Recognition of a bacterial thiamine-binding domain protein by an antibody Fv

The target is a bacterial thiamine-binding protein domain-containing protein, possibly represented here by a single domain. Its site combines exposed strand residues with neighbouring helices and loops, many of them charged. All structures and outcomes below come from computation, not from measurement.

Target sequence: MSAMAFVSITPLGDGESVSCYVSRAVKVIKESGLEWQLTPMGTIIEGDRLEDVLAVINKASEILEECNRLSISIKIDYRRDRAGGLDKKVKSVLEKL

Starting Fv: VH: EVQLVQSGAEVKKPGSSVKVSCKASGGSERSFVFSWVRQAPGQGLEWMGGIHTFLGKINYAQKFQGRVTITADESTSTAYMELSSLRSEDTAVYYCARKVHERGLVNRSPWSWGQGTLVTVSS VL: NFMLTQPHSVSESPGKTVTISCTRSSGNIGRNYVYWYQQRPGSAPTTVIYRNDNRPSGVPDRFSGSIDSSSNSASLTISGLKTEDEADYYCQSYDSSSYQWVFGGGTKLTVL

Predicted complex (target, then binder):
């Protein structure tokens, strides 16, 4: 059983550095105890259950308490019949090059 | 690098309790994932329970439900396992294990193990 | 709940390849991650394979893990066997619906 999310949390507001807010959200994800991977366009999170992945995303949004408005984009691949995918999808593509 | 240091060996009488500690050093993370595993002399590994401090989840093996209590102190990076109503068959080495977080852009967390704590239960 | 069954012992000569099986009694082996631990006498376990087929830093590449859905089993393979590989080996999986760990019974590897 595996839930894998591609998540992007973007503060909507004035001219402040987005990288500062992204860094704080990423720290929450890194401290979550779930598996993760940073990418230029968002963060990939993998957990055993959908509820665990969603809980991490919620806590990451909560840490940005001074932001009145957030845009959160989440795409989830949820497999109840097998574990994993975070490493295997990339490795499979690389092996076929 | 994270190191796990467990409390020292203990000798206990039947019917008493034992509390084993497991301190993670070298990490700065506030939350963490710990598991407790025991091994009786000449026997295999037996899972007792685990704690996920970030998710606030605590899970126990059915065999130990009602006798085991797992807690954590995030301020000291220390996990605890307490086993009550001790019997002679609880004589074992008790291990903690923690997910090890890799640095950089990717995290794939293997388990790192503490050195073990011998608990001897004898009358 | 499911059980994981390992052979009680295996032996092989230095330089050869050994495979230790871990068979799941019910449900699909691929449903949950499999981990492998090495334990030398008098020592704590150490992780040699995590998440089916990944090696922690410092584990030689002659250790590999695999999943076989058709036999409903996981395997630990050690190639180029060395006398230092003599140890007990445990597989472990996880029931993510109840967050229960399940260990195999362990396999004693003897290097002759």
């Amino acid at each position: 059983m595996s839930a894998m999310a591609f998540v992007s949390i973007t503060p909507l507001g004035d001219g402040e550095s987005v990288s500062c807010y992204v860094s704080r959200a990423v720290k929450v994800i890194k401290e979550s105890g779930l598996e993760w991977q940073l990418t230029p366009m968002g963060t990939i999170i993998e957990g055993d259950r959908l509820e665990d992945v969603l809980a991490v995303i919620n806590k990451a949004s909560e840490i940005l308490e001074e932001c009145n408005r957030l845009s959160i984009s989440i795409k989830i691949d949820y497999r109840r019949d097998r574990a994993g995918g975070l490493d295997k999808k990339v490795k499979s593509v690389l092996e076929k090059l | 690098e994270v190191q796990l240091v467990q409390s020292g060996a203990e000798v206990k009488k039947p019917g008493s309790s034992v509390k084993v500690s497991c301190k993670a050093s070298g990490g700065s993370e506030r939350s963490f994932v710990f598991s407790w595993v025991r091994q009786a002399p000449g026997q295999g590994l037996e899972w007792m329970g685990g704690i996920h401090t970030f998710l606030g989840k605590i899970n126990y093996a059915q065999k130990f439900q009602g006798r085991v209590t797992i807690t954590a102190d995030e301020s000291t990076s220390t996990a605890y396992m307490e086993l009550s109503s001790l019997r002679s068959e609880d004589t074992a080495v008790y291990y903690c294990a923690r997910k090890v977080h890799e640095r950089g852009l990717v995290n794939r967390s293997p388990w790192s193990w503490g050195q073990g704590t011998l608990v001897t239960v004898s009358s | 709940n499911f059980m994981l069954t390992q052979p009680h012992s295996v032996s092989e000569s230095p330089g050869k390849t050994v495979t230790i099986s871990c068979t799941r009694s019910s449900g699909n082996i691929g449903r949950n991650y499999v981990y492998w631990y090495q334990q030398r006498p008098g020592s704590a376990p150490t992780t040699v394979i995590y998440r089916n087929d990944n090696r922690p830093s410092g584990v030689p590449d002659r250790f590999s893990g695999s999943i076989d859905s058709s036999s409903n089993s996981a395997s630990l393979t050690i190639s180029g066997l060395k006398t230092e590989d003599e140890a007990d080996y445990y597989c472990q999986s996880y029931d993510s619906s109840s967050y229960q760990w399940v260990f195999g019974g362990g396999t004693k590897l003897t290097v002759l």

Numbering is sequential along each chain. Antibody residues are marked heavy or light, and all others belong to the target. At the start, heavy CDR3 lies along Glu35 to Leu38, heavy CDR2 meets the helices around Ser32 and Val56, and the light chain faces Met1, Arg49 and the loop around Ala83.

1. Light G30N + Y99F is predicted to be neutral, so the starting design remains the current lead. Light Asn30 keeps the main-chain hydrogen bond to Ala83. Light Phe99 still rests against Arg49 but lacks the hydroxyl that bonded to Asp52, which suggests that this bond is dispensable.

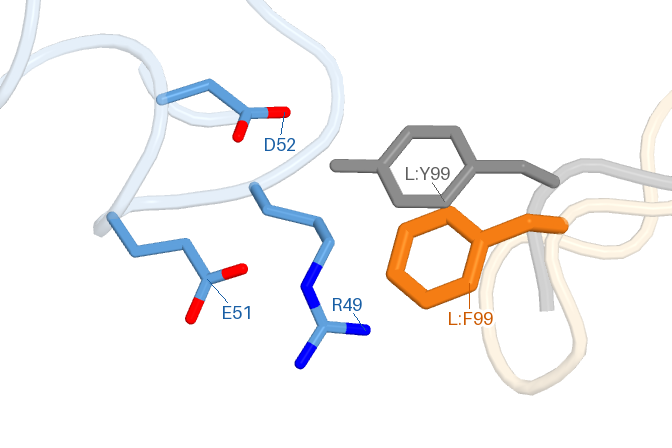
Light Y99F near Arg49, Glu51 and Asp52, with the old side chain gray, the new one orange and target residues blue. Throughout, dashed lines are the polar contacts of just the one model drawn; only those that persist from model to model count as bonds in the text.

2. Heavy R108L + light R31S ranks level with the current lead and is not kept. Heavy Leu108 gives up arginine's hydrogen bonds to the strand and its salt bridge to Asp87, yet still packs against Leu86 and Asp87. Light Ser31 preserves the main-chain bonds to Met1 and Ala83. These surviving contacts may be the ones that matter most.

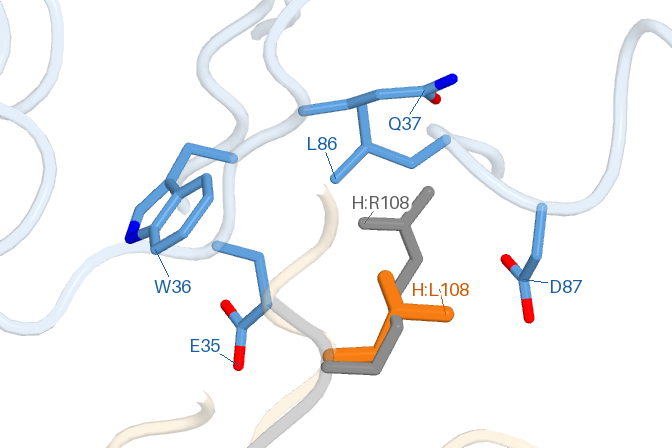
Heavy R108L beside Gln37, Leu86 and Asp87.

3. Heavy H101F + light Y33L + N52D ranks higher and becomes the current lead. Light Asp52 turns a marginal contact with Lys88 into a salt bridge. Light Leu33 stays against Ala83 without tyrosine's hydrogen bonds to Glu46 and Gly84, while heavy Phe101 covers Gly33 as histidine did. Heavy Gly104 and heavy Asn107 gain bonds to Lys30 and Glu35, respectively. The new charge pair plausibly helps, but no replacement is isolated.

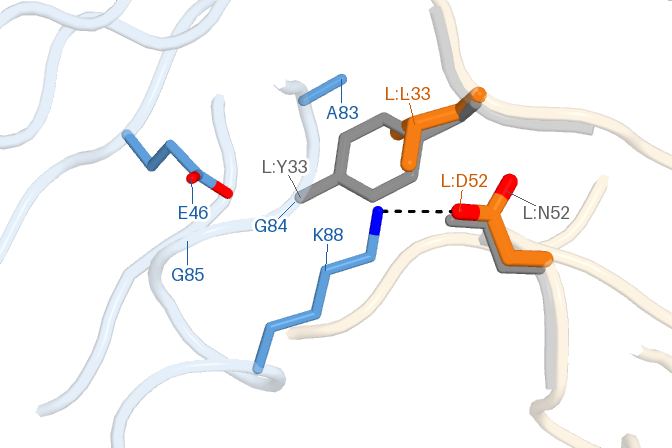
Light Y33L + N52D with Glu46, Ala83, Gly84 and Lys88.

4. Heavy L55K + R103S + light R51S is a far poorer predicted binder. It cannot be placed reliably on the target, so only the old contacts offer clues. Heavy Leu55 lay against Asp52, heavy Arg103 had no consistent partner, and light Arg51 paired with Glu46 and Asp87. Removing a cation from that acidic patch is one likely cost.

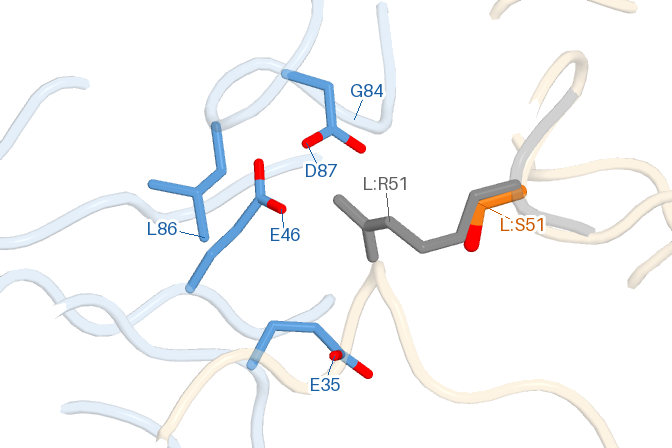
Light R51S, overlaid on the earlier design's pose, near Glu35, Glu46 and Asp87.

5. With heavy R108G + light N32L, computed binding goes down. Heavy Gly108 loses the strand hydrogen bonds, the Asp87 salt bridge and, unlike leucine in variant 2, the packing against Leu86. Other bonds along heavy CDR3 disappear too, as might happen if glycine loosens the loop. Light Leu32 adds a main-chain bond to Lys88, apparently too little to compensate.

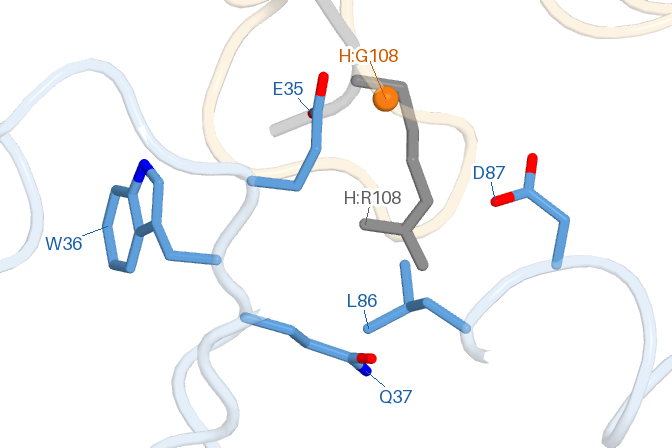
Heavy R108G beside Glu35, Gln37, Leu86 and Asp87.

6. Heavy V106T + light R31S + L33Y ranks lower. Heavy Thr106 meets Gln37 as valine did, and light Ser31 loses arginine's contacts with Arg80 and Asp81. Light Tyr33 recovers its bonds to Glu46 and Gly84, while heavy Asn107 loses its bond to Glu35. These mixed changes do not clearly explain the decline.

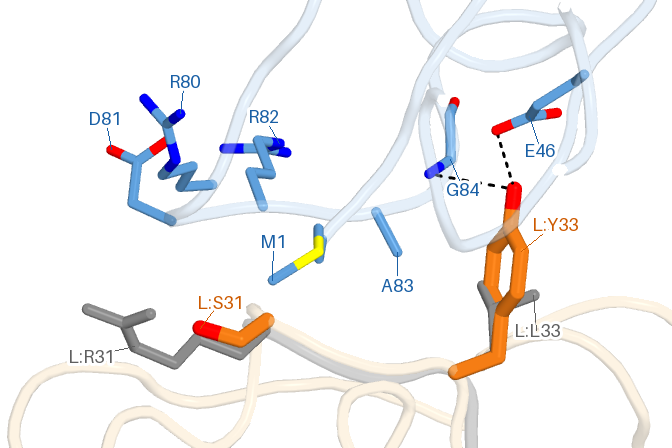
Light R31S + L33Y with Met1, Glu46, Asp81 and Gly84.

7. Heavy F54N + N107L is predicted to be strongly deleterious. Heavy Phe54 spanned Val28, Ser32, Val56 and Lys59, whereas asparagine adds hydrogen bonds but packs only against Ser32. Heavy Leu107 loses the bonds that asparagine made to Leu34, Glu35 and Trp36. Both replacements appear mismatched: one puts an amide on a largely nonpolar patch, the other a hydrocarbon among polar partners.

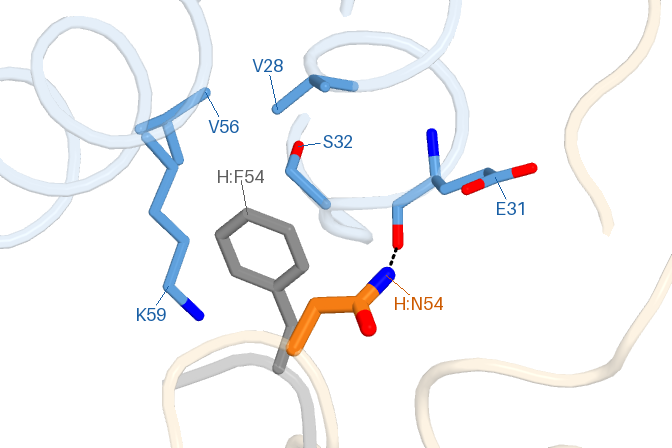
Heavy F54N among Val28, Glu31, Ser32, Val56 and Lys59.

8. Heavy R108N + light R31Q + L33V + D53Y is a poorer predicted binder. Heavy Asn108 only grazes Glu35 and Asp87 and no longer reaches Leu86. Light Tyr53 exchanges a salt bridge to Lys91 for packing against Lys88, light Gln31 drops the bond to Arg80, and light Val33 still meets Ala83. As in variant 5, a short side chain at heavy 108 may contribute.

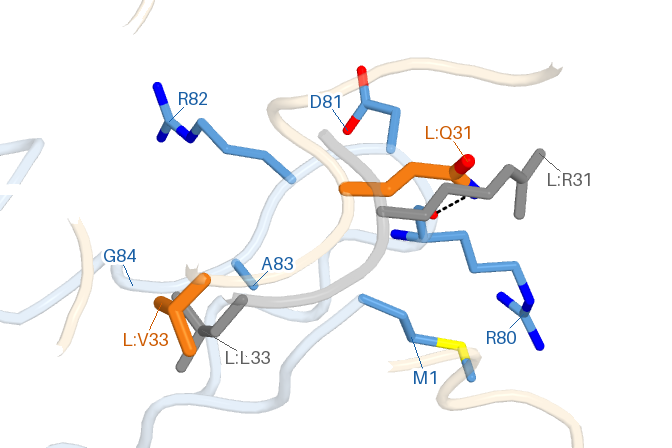
Light R31Q + L33V near Met1, Arg80, Asp81 and Ala83.

9. Heavy F54Y + G104E + light N32S + N54S ranks far lower. Heavy Tyr54 keeps most of the ring's contacts but loses Val56, perhaps because its hydroxyl fits poorly there. Heavy Glu104 lacks glycine's main-chain bond to Lys30, light Ser54 loses the bond to Asp87, and light 32 remains peripheral. The cost may be spread across several sites.

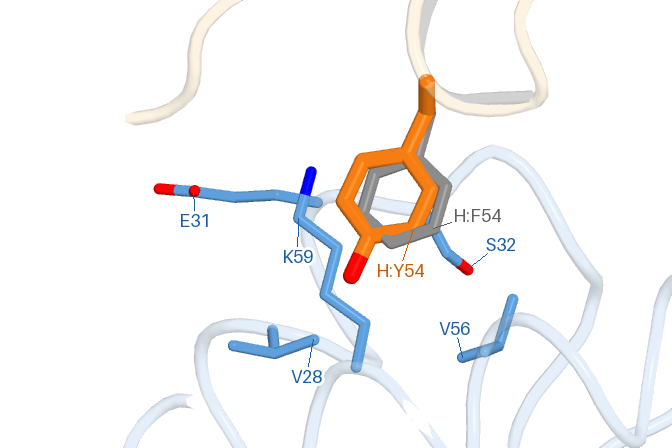
Heavy F54Y among Val28, Ser32, Val56 and Lys59.

10. For heavy K99G + light D52S + S96G, computed binding goes down sharply. No dependable bound arrangement emerges. The replacements remove the salt bridges from heavy Lys99 to Glu35 and from light Asp52 to Lys88, whereas light Ser96 had little contact to lose. Lost charge pairing and more flexible loops are both plausible causes.

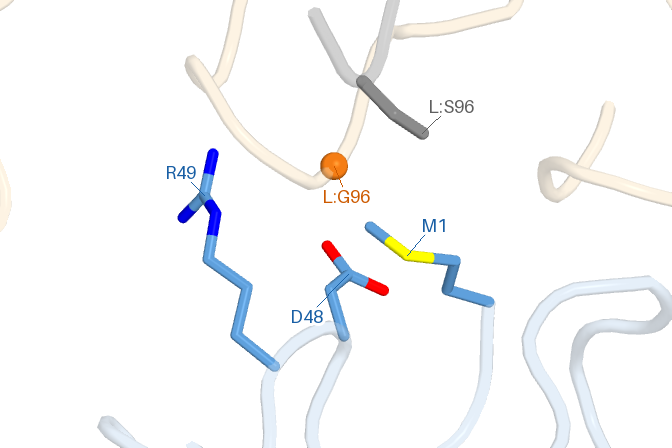
Light S96G, overlaid on the earlier design's pose, near Met1, Asp48 and Arg49.

11. Heavy G104M + light D53E is predicted to be deleterious. Light Glu53 conserves the salt bridge to Lys91, but heavy Met104 loses the main-chain bond to Lys30 and finds little to pack against. Together with variant 9, this suggests that glycine allows a loop shape that larger residues disfavor.

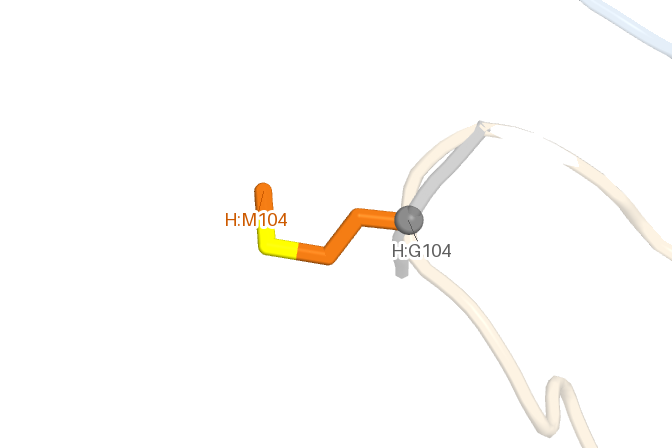
Heavy G104M, with no target residue near enough to be drawn.

12. Light G30R + D53I + N54L leaves computed binding about unchanged and is not adopted. Light Arg30 keeps the main-chain bond to Ala83 and adds contact with Arg82. Light Ile53 and light Leu54 trade polar bonds to Lys91 and Asp87 for packing against the same residues. These positions appear tolerant of quite different chemistry.

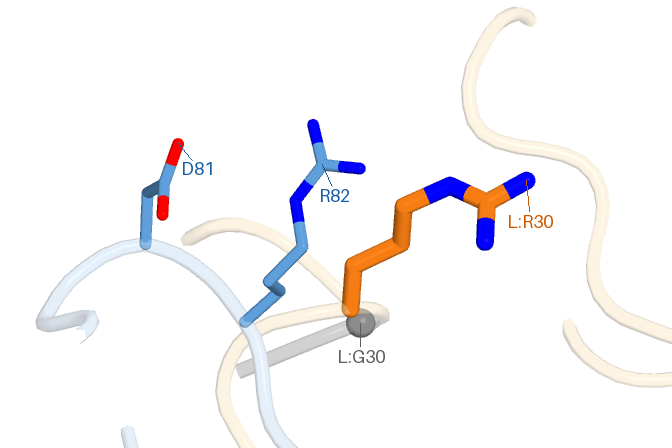
Light G30R beside Asp81 and Arg82.

13. Heavy F54L + light R31F ranks lower. Heavy Leu54 retains Ser32 and Lys59 but loses Val28 and Val56, so hydrophobicity without the ring's reach seems insufficient. Light Phe31 keeps its contacts with Met1 and Asp81 but cannot bond to the Arg80 backbone as arginine did, and it may share the cost.

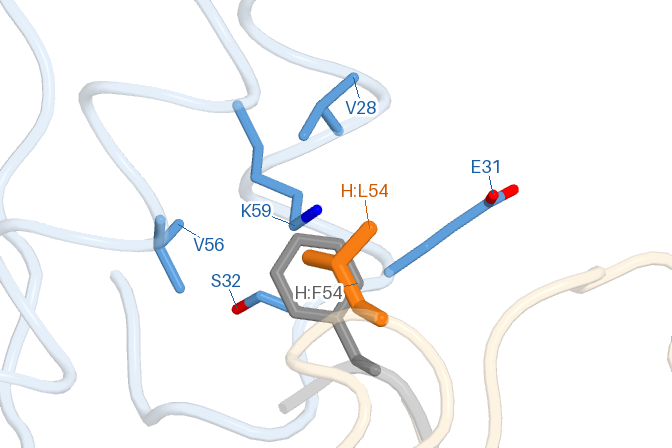
Heavy F54L among Val28, Ser32, Val56 and Lys59.

14. Heavy E102M + light R31S is a better predicted binder and becomes the current lead. Light Ser31 bonds to the backbone of Asp81 instead of Arg80 and adds a main-chain bond to Ala83. Other light residues gain contacts with Met1, Asp48 and Gly84. Heavy 102 only brushes Trp36 before and after, though removing its charge may suit an acidic surface. Since light R31S also occurs in variants 2 and 6 without a gain, it cannot take the credit alone.

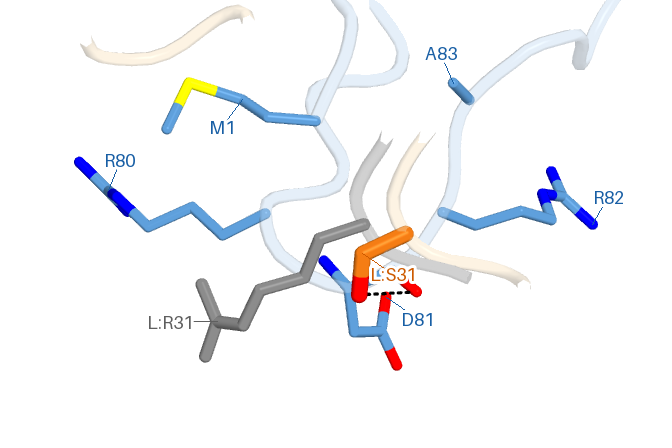
Light R31S with Met1, Arg80, Asp81 and Ala83.

15. Heavy H52N + N107Q + light D52N + S98T ranks far lower. Heavy Gln107, one methylene longer than asparagine, holds Trp36 but loses the bonds to Leu34 and Glu35. Light Asn52 forfeits the Lys88 salt bridge. These look like the costly replacements, since heavy Asn52 preserves the bond to Ser32 and light 98 scarcely meets the target.

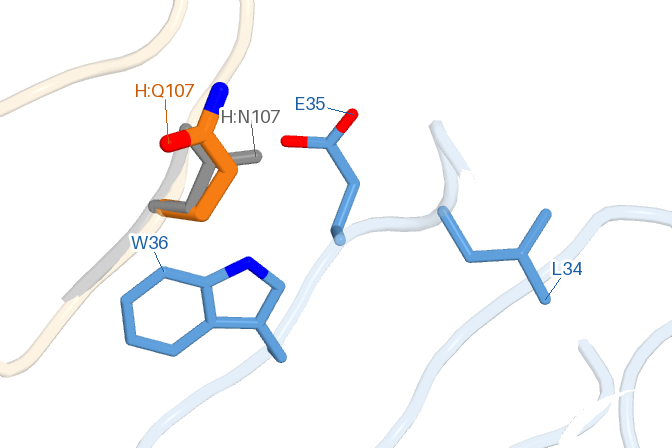
Heavy N107Q beside Leu34, Glu35 and Trp36.

16. With heavy N107Y + light L33D + S96P + S97F, computed binding goes down steeply. Heavy Tyr107 lies against Leu34 and Glu35 instead of bonding to them. Light Asp33 largely loses leucine's packing with Ala83 and Gly84, while light Pro96 and light Phe97 lose main-chain bonds to Arg49. Added bulk seems a poor substitute for these directed bonds.

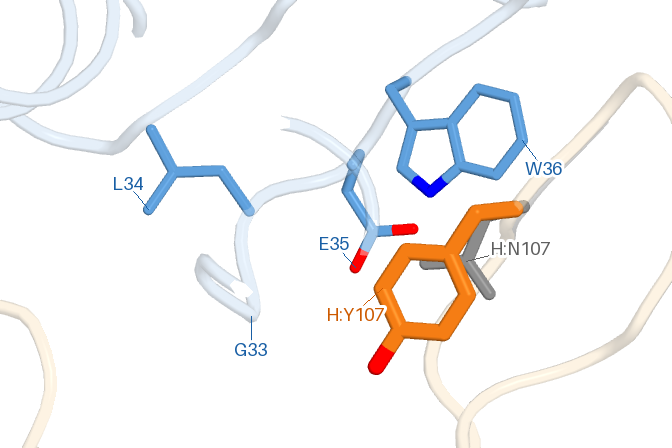
Heavy N107Y beside Gly33, Leu34, Glu35 and Trp36.

17. Heavy F34L + V106L + P110L + light S98T is predicted to be beneficial and becomes the current lead. None of the new side chains makes a firm target contact, and heavy Leu106 engages Gln37 less than valine did. Heavy Phe101, however, now extends over Leu34, Glu35 and Trp36, while heavy Leu105 releases Leu38 and heavy His52 loses its bond to Ser32. The gain is probably indirect, through a reshaped heavy CDR3.

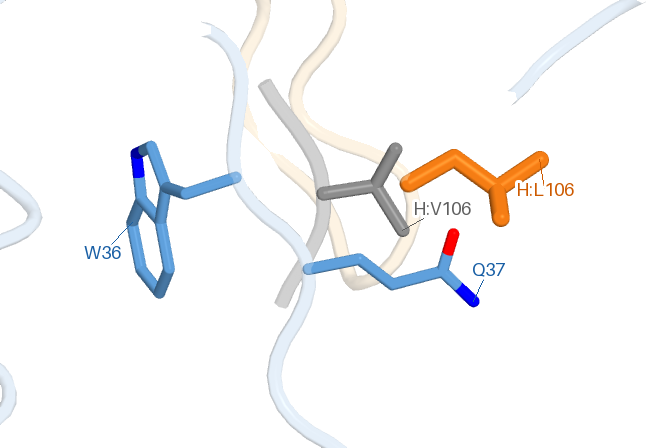
Heavy V106L near Trp36 and Gln37.

Variant 17 is the best design overall. It ranks far higher than the start, and its interface is predicted with confidence. It carries heavy F34L + H101F + E102M + V106L + P110L and light R31S + Y33L + N52D + S98T.

Final Fv: VH: EVQLVQSGAEVKKPGSSVKVSCKASGGSERSFVLSWVRQAPGQGLEWMGGIHTFLGKINYAQKFQGRVTITADESTSTAYMELSSLRSEDTAVYYCARKVFMRGLLNRSLWSWGQGTLVTVSS VL: NFMLTQPHSVSESPGKTVTISCTRSSGNIGSNLVYWYQQRPGSAPTTVIYRDDNRPSGVPDRFSGSIDSSSNSASLTISGLKTEDEADYYCQSYDSSTYQWVFGGGTKLTVL

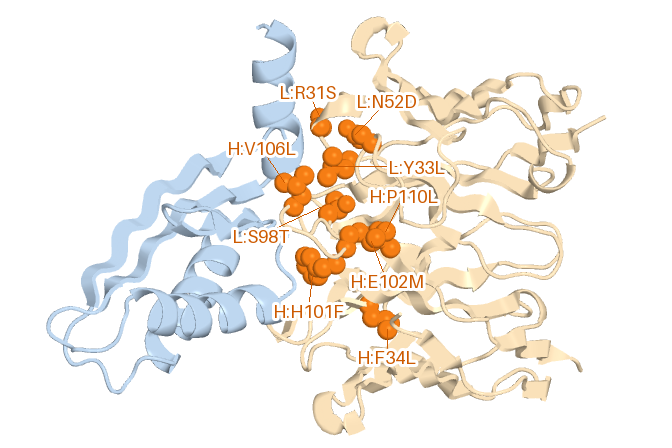
The final complex, with the target pale blue, the binder pale orange and side chains that differ from the start as orange spheres.

The predictions favor an interface carried by a few closely fitted heavy residues, although each preference is inferred from combined replacements. Heavy 54 suits a phenylalanine that reaches both Val28 and Val56. Along the strand, the preferred residues are phenylalanine at heavy 101, glycine at heavy 104 and the short amide of asparagine at heavy 107. Heavy 108 needs enough length to pack against Leu86, which arginine or leucine supplies.

The predictions also favor cations at heavy 99 and light 51, facing the acidic surface around Glu35, and leucine at light 33 near Gly84. Aspartate at light 52 accompanies better predicted binding, though its salt bridge to Lys88 is not among the final contacts. Light 30, 53 and 54 allow more freedom. The replacements to avoid are those that remove the favored charges, shrink heavy 54 or make it polar, enlarge heavy 104 or 107, or leave heavy 108 short of Leu86.